Designing a minibinder against a DUF86 domain-containing protein

Our target was a DUF86 domain-containing protein from Bacillaceae, with this sequence: MLYPLDEKKVEEVLQFIEGHVPTLLQMAEAGAAPMEQDVVHRLAVERLIQLLTEAMTDVCALIIDGLMLRDPGSYQDLVEIVTQEGAFPAEYGERLKELVAFRTRLMREYLSVTVPELSDTLRLAGELLPSFTGYVRKFLADELFKENF

We began from this 92-residue minibinder: RRLSPEERERVIRRLKTVLEKMRDYRAAGLRDDSPEMFIAYLFLYLNVRALGGDPAAAAAGLDEDEADFFYELVDTGPYAYPRDYVEERLRR

Predicted structure:
Amino acid sequence: MLYPLDEKKVEEVLQFIEGHVPTLLQMAEAGAAPMEQDVVHRLAVERLIQLLTEAMTDVCALIIDGLMLRDPGSYQDLVEIVTQEGAFPAEYGERLKELVAFRTRLMREYLSVTVPELSDTLRLAGELLPSFTGYVRKFLADELFKENF
Amino acid sequence: RRLSPEERERVIRRLKTVLEKMRDYRAAGLRDDSPEMFIAYLFLYLNVRALGGDPAAAAAGLDEDEADFFYELVDTGPYAYPRDYVEERLRR
């Protein structure tokens, strides 16, 4: 192995994301009403979004470190750098940055987060995250092939 | 290895990033035999190899200041160590 890229750790995080996609999709399909009626459910939605966006950005950070790419200036820049390297289509990468930006709202502005926002973000996550792991695996496979040891 | 024009631009950008980091490492006082510099030399060689392996072909994508520093690293630094490491593994 020529790179300090931790392929095992990347795959572990990708499997974590995949393992939670069914739950994410169920929550997205259930809509806003359970969040309005049940604070435990709403907190579970918030935590899942937080965990999945953390996992997604952790994958991006591992790629950046493992390929010695430019230093990120923000959580959104983690996604931008990896998108610029060809891991994601440009439009997909822009939508991922929107999702990552919401993680900041959950962490820093939690007093003002609303159920409609959570519902919209949950829908966005459900549209994006099922494809995320496939994009990353293909990108890494292509990168290892280019080096052709 | 045939890179698309887009792939080639990405590798050139990575090469420029490695050069910038190596310049910063030297400014911070890191020696060429430090672990950080060895990893940087490894990435330097890998990006040159992705562009065909000839330092001159890789330098064609750099501006004058970048190319001057690149050739200093390739010609006077321990560039041969990561190159030989990679090429030995290719024999296996």

Every structure here was generated by a model, and every effect on binding was predicted from those structures rather than measured.

Variant 1. The D24A variant was predicted to outperform the starting design in binding the target. Position 24 lay in the binder's first helix, and neither the aspartate nor the alanine made steady contact with the target, so the contacts did not explain the gain. Alanine generally suits a helix better than aspartate, and it may have steadied this one. D24A was carried forward, and this became the working design.

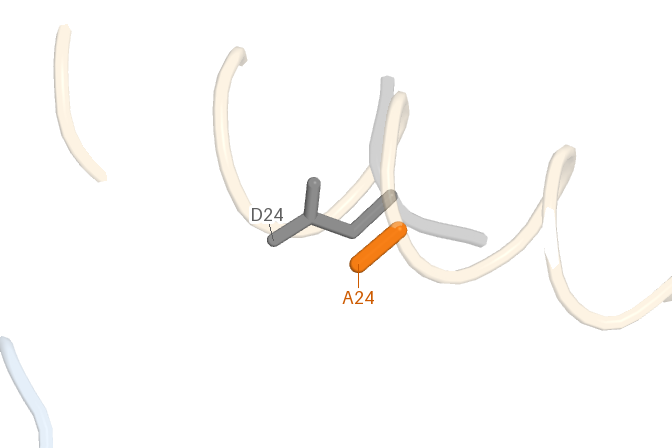
D24A is shown with no target residue close enough to draw; in these close-ups the old side chain is gray, the new one orange and any target residues blue. Dashes in these pictures mark polar contacts in a single prediction; the description keeps to bonds found in a majority of the models.

Variant 2. After R10H, T17W and R49T, the binder showed a large loss in predicted affinity relative to the working design. In the first helix, R10 had rested against the target's E85 and hydrogen-bonded to its backbone, while T17 had lain against target residues L69 and R70. R49, in the second helix, had hydrogen-bonded to the target's N148. The variant could not be placed reliably on the target. Shorter side chains might have fallen short of the arginines' partners, or tryptophan might have crowded its site, but we could not separate these effects and kept none of the changes.

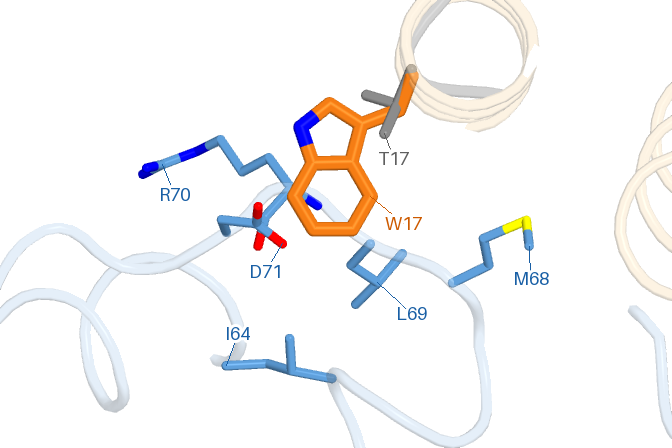
T17W is overlaid on the earlier pose, beside target residues I64, M68, L69, R70 and D71.

Variant 3. Once R1N, R10E and L46Y were introduced, the modelled interaction weakened sharply, and no dependable binding arrangement emerged. The binder's R1, in the opening loop, had only grazed the target's L144, whereas L46, in the second helix, had nestled against target residues F145, N148 and F149. Tyrosine may have been too bulky there, and glutamate at position 10 would have brought a negative charge toward the target's E85. Either could have contributed, and the working design stayed as it was.

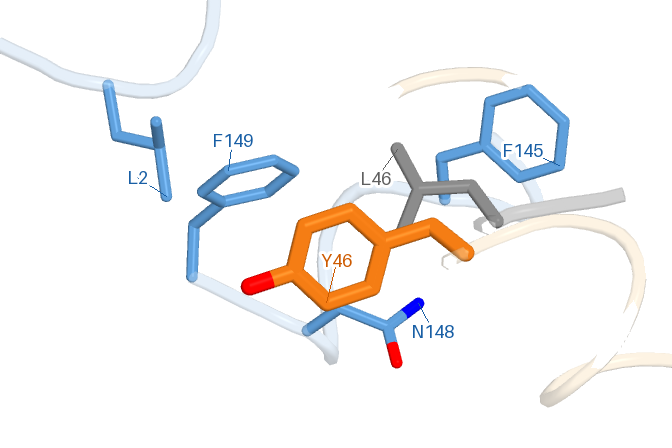
L46Y is superimposed on the earlier pose, with target residues L2, F145, N148 and F149.

Variant 4. In terms of predicted binding, the combination of L3P, R10T and V11I was a long step backward from the working design. L3 in the binder's opening loop and V11 in its first helix had each just brushed the target's L144. The model gave no trustworthy placement for this variant. Threonine lacks the reach and charge that arginine had offered the target's E85, and proline restricts the backbone, so there was more than one plausible cause. We set all three changes aside.

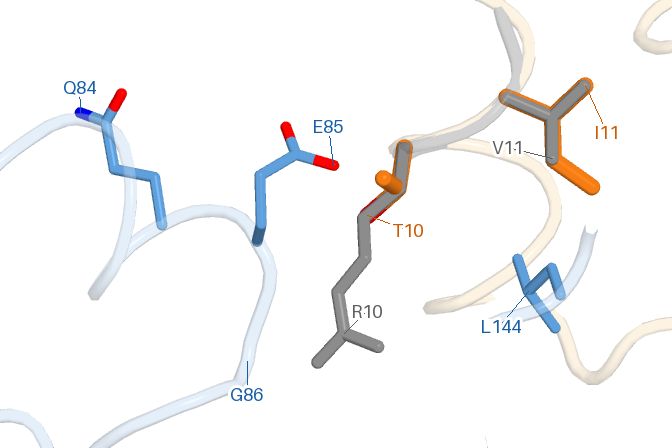
R10T and V11I are laid onto the earlier pose, near target residues Q84, E85, G86 and L144.

Variant 5. The L46I variant lost predicted affinity and was not kept. Where leucine had sat against the target's F145, N148 and F149, isoleucine made only glancing contact with the target's L2 and Y3. The binder's L90 picked up a contact with target E147, but E7 lost target L144, R14 lost target F145, and R49 lost its hydrogen bond to target N148. Leucine and isoleucine are the same size, so the lesson was probably about shape: branching closer to the backbone seemed to fit the target's C-terminal end less well.

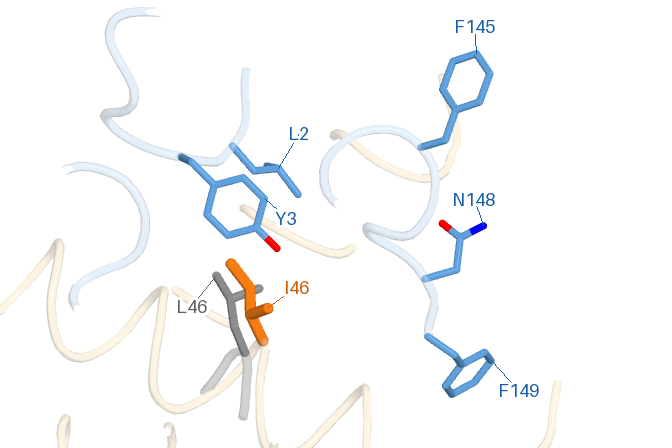
L46I appears with target residues L2, Y3, F145, N148 and F149.

Variant 6. Next came the binder carrying R1K, which was computed to underperform the working design. Arginine had lightly touched the target's L144, and lysine found no steady partner. The positive charge was preserved, so arginine's longer reach may have mattered, although such a faint contact was a thin explanation. R1 stayed.

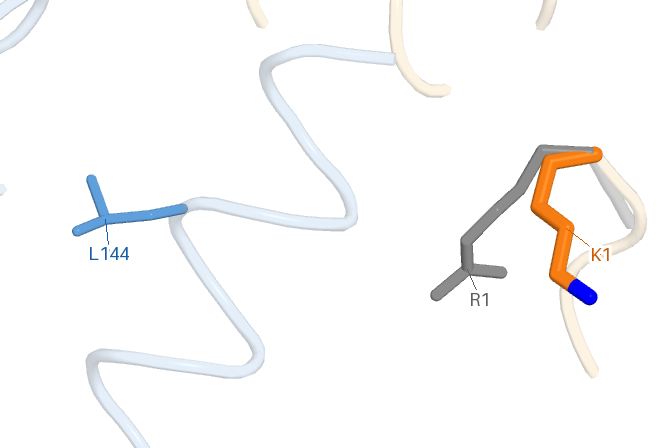
R1K is drawn alongside the target's L144.

Variant 7. The T17R variant was predicted to fall far short of the working design in binding. The small threonine had fitted against the target's L69 and R70, and with arginine the model lost confidence in how the proteins met. A long, positive side chain could have crowded this spot or been repelled by R70. Crowding would also fit the earlier variant containing T17W, though that one had other changes. We retained threonine.

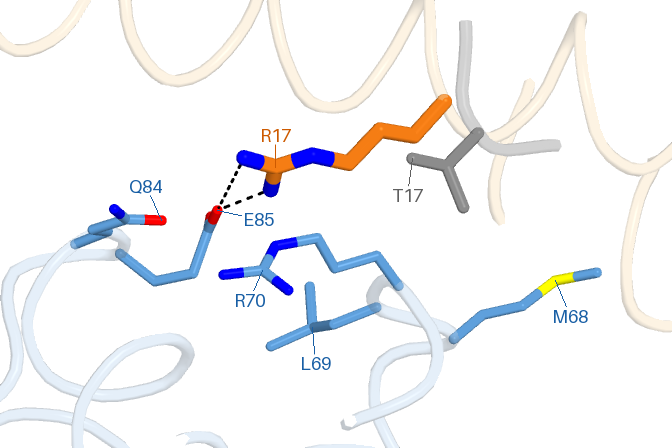
T17R is shown with target residues M68, L69, R70, Q84 and E85.

Variant 8. After I39L, R49H and L90Y, the binder showed a loss in computed affinity relative to the working design. In the second helix, L39 settled against the target's M68, which isoleucine had only skimmed, and H49 kept the hydrogen bond to target N148 while also leaning on that residue. In the fifth helix, however, L90 had touched N148, and tyrosine made no lasting contact. The binder's L46 also lost N148, and its Y85 lost target L2. The losses around the target's chain ends may have outweighed the local gains, and none of these changes went forward.

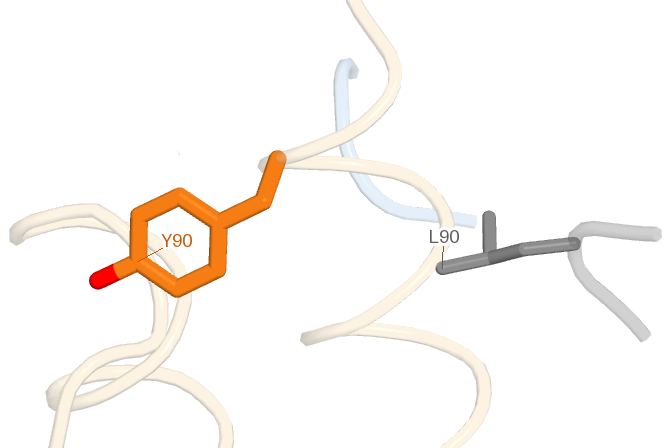
L90Y is shown with the old binder laid onto the new pose, and no target residue is near enough to draw.

Variant 9. Once R14L was introduced, the predicted interaction became much weaker. R14, in the binder's first helix, had done two jobs, lying against the target's L69 and F145 and forming salt bridges with the target's E85 and E143. Leucine could supply a greasy surface but nothing to pair with those acids, which probably explained why no convincing complex was found. The arginine remained.

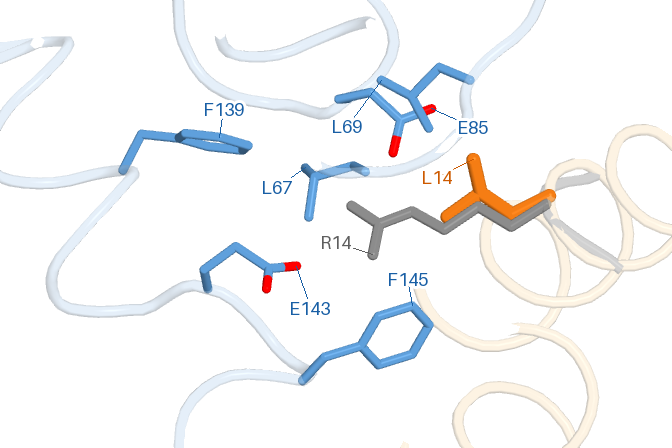
R14L is overlaid on the earlier pose, among target residues L67, L69, E85, F139, E143 and F145.

Variant 10. In terms of predicted binding, R10K, Y25E and L90F together were a major setback, leaving the binder's position on the target uncertain. Lysine kept the charge of R10 beside the target's E85 but offered fewer ways to hydrogen-bond. Y25, in the first helix, had made slight contact with the target's M68, a hydrophobic residue that glutamate would suit poorly. Phenylalanine added bulk where L90 had met target N148. No single change could be blamed, and the working design stood.

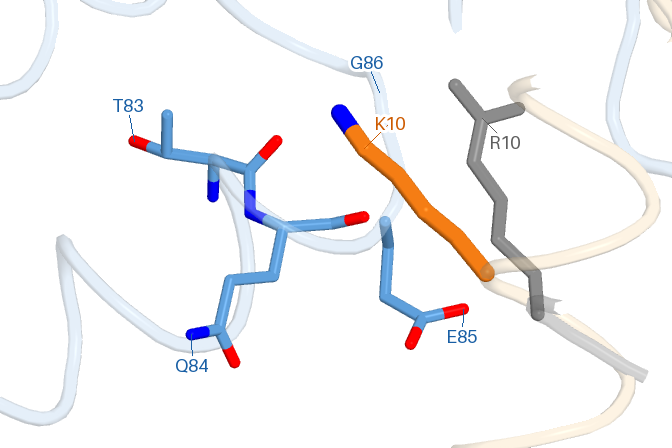
R10K is superimposed on the earlier pose, next to target residues T83, Q84, E85 and G86.

Variant 11. The L90H variant gave up some predicted affinity. Leucine had rested on the target's N148, whereas histidine only grazed E147 and N148, and the binder's L42 lost its contact with target L2. Tyrosine and phenylalanine at position 90 had also appeared in poorer variants, so a rigid ring perhaps fitted this edge less well than leucine, although only histidine was tested alone. We kept L90.

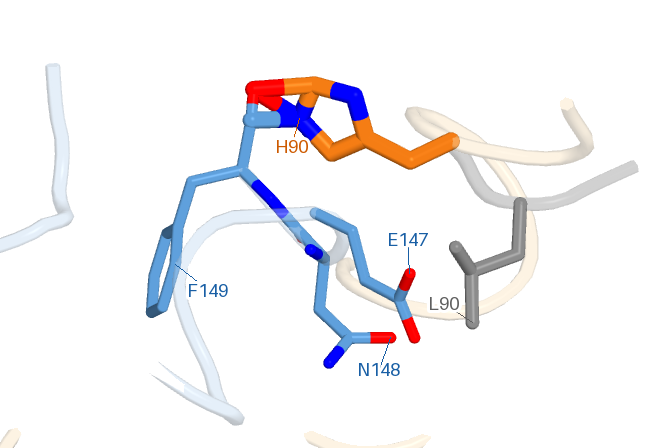
L90H is drawn with target residues E147, N148 and F149.

Variant 12. Then came the binder carrying L3I, which was expected to bind less well than the working design. The faint contact between binder position 3 and target L144 disappeared, as did those of binder E7 with L144, R14 with target F145, and L42 with target L2. A small difference in shape in the opening loop may have altered how the neighbouring helices sat. This change was dropped.

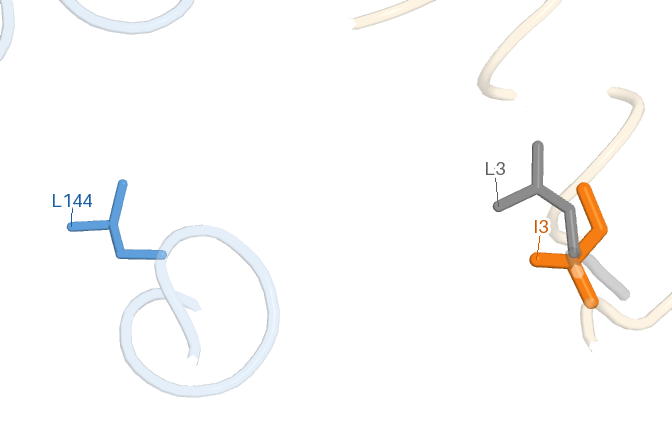
L3I appears beside the target's L144.

Variant 13. The variant with I39D, F43N and D75A was predicted to outperform the working design by a wide margin. In the second helix, F43 had lain against target residues P4, L67, M68 and F145. Asparagine kept P4, L67 and M68, exchanged F145 for Y3, and added a hydrogen bond to the backbone of target G66. Position 39 went from brushing target M68 to resting against P4, while position 75, in the fourth helix, had no steady target contact before or after. The binder also shifted on the target. Its R1 gained a salt bridge to target D142 and a contact with F149, while E7 left target L144 and came near the like-charged D142. R10 lost its hydrogen bond to the backbone of target E85, and R13 lost a salt bridge to that residue. A smaller, polar side chain at 43 may have let the helix reseat against exposed target backbone, but no change was tested alone. All three were carried into the new working design.

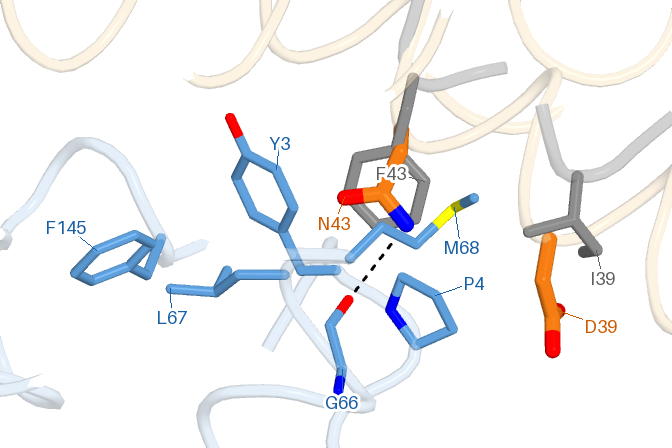
F43N and I39D are shown with target residues Y3, P4, G66, L67, M68 and F145.

Variant 14. After R1V, Y25D and N47M, the binder showed a steep drop in predicted affinity relative to the new working design, with no reliable placement on the target. In the shifted arrangement, R1 had paired with target D142 and touched F149, Y25 had lain against target M68, and N47, in the second helix, had hydrogen-bonded to target Y3. Valine could not form the salt bridge, aspartate lacked the broad ring, and methionine is a poor hydrogen-bonding partner. Any of these might have mattered, and we kept none.

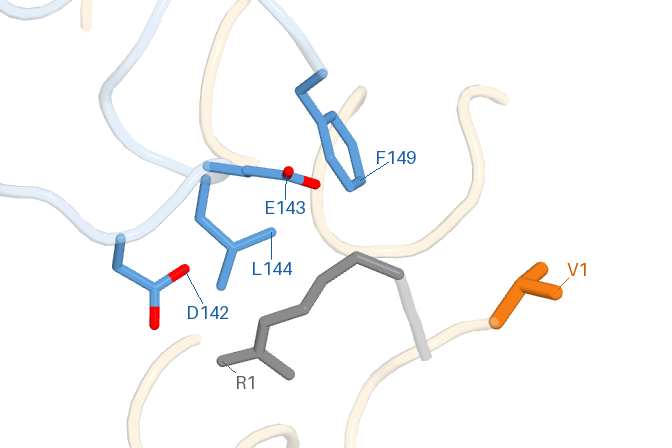
R1V is laid onto the earlier pose, near target residues D142, E143, L144 and F149.

Variant 15. Once R1K, R10K and N47Q were introduced, the modelled interaction weakened. K1 lost the salt bridge to target D142 and only skimmed F149. K10 stayed against target E85, moved its hydrogen bond from the backbone of Q84 to that of E85, and added a salt bridge to E143, while Q47 preserved the hydrogen bond to target Y3. Elsewhere, binder R13 regained its salt bridge to E85, L90 reached target L2, and E7 moved away from D142, but R14 lost its close fit against E85 and N43 lost target P4. Since R1K alone had fared worse earlier, it was a reasonable suspect, though in a different arrangement. The working design was unchanged.

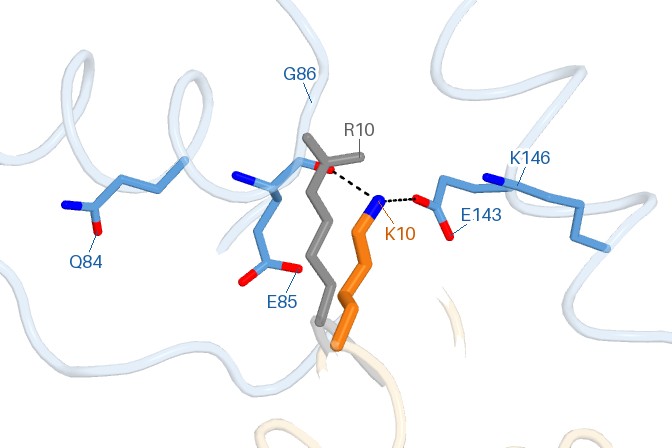
R10K is drawn with target residues Q84, E85, G86, E143 and K146.

The best design overall was variant 13, which carried D24A, I39D, F43N and D75A. It had a confidently modelled interface and was predicted to bind far better than the starting design. Its sequence was: RRLSPEERERVIRRLKTVLEKMRAYRAAGLRDDSPEMFDAYLNLYLNVRALGGDPAAAAAGLDEDEADFFYELVATGPYAYPRDYVEERLRR

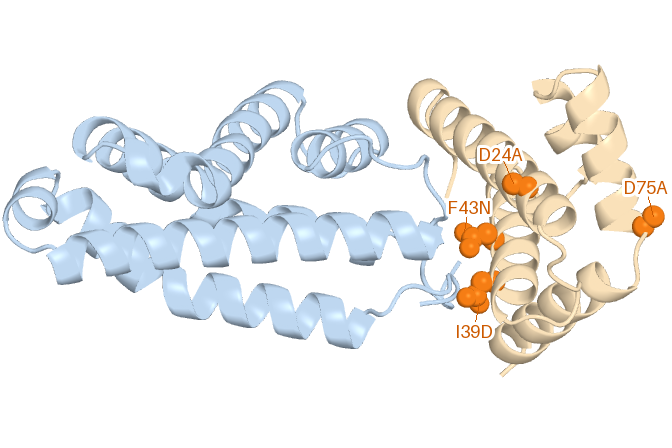
The whole final complex is shown with the target pale blue, the binder pale orange and the side chains that differ from the start as orange spheres.

So what did this target want from a binder? The predictions favored positive side chains facing its acids: arginine at binder position 14 for E85, at 1 for D142 and at 89 for E147, with lysine at 21 for D71. They also favored keeping R10 beside the target's Q84 and E85, though it was never changed alone. The target's M68 was covered by binder V18, K21, Y25 and A40, with a small threonine at 17 against L69.

Along the binder's second helix, the predictions favored a mix of shape and hydrogen bonding. N43 met the backbone of target G66, N47 met Y3, and R49 met the backbone of F149, while D39 and L42 lay against P4, and L46 against L2 and Y3. The support for D39 and N43 came only as a package with D75A. Alanine was also preferred at 24, away from the interface.

The predictions argued against a hydrophobic replacement for R14, a long, positive side chain at 17 and probably a ring at 90. Even conservative swaps, leucine to isoleucine at 3 or 46 and arginine to lysine at 1, lowered predicted binding, although these single changes were all tested before the binder shifted.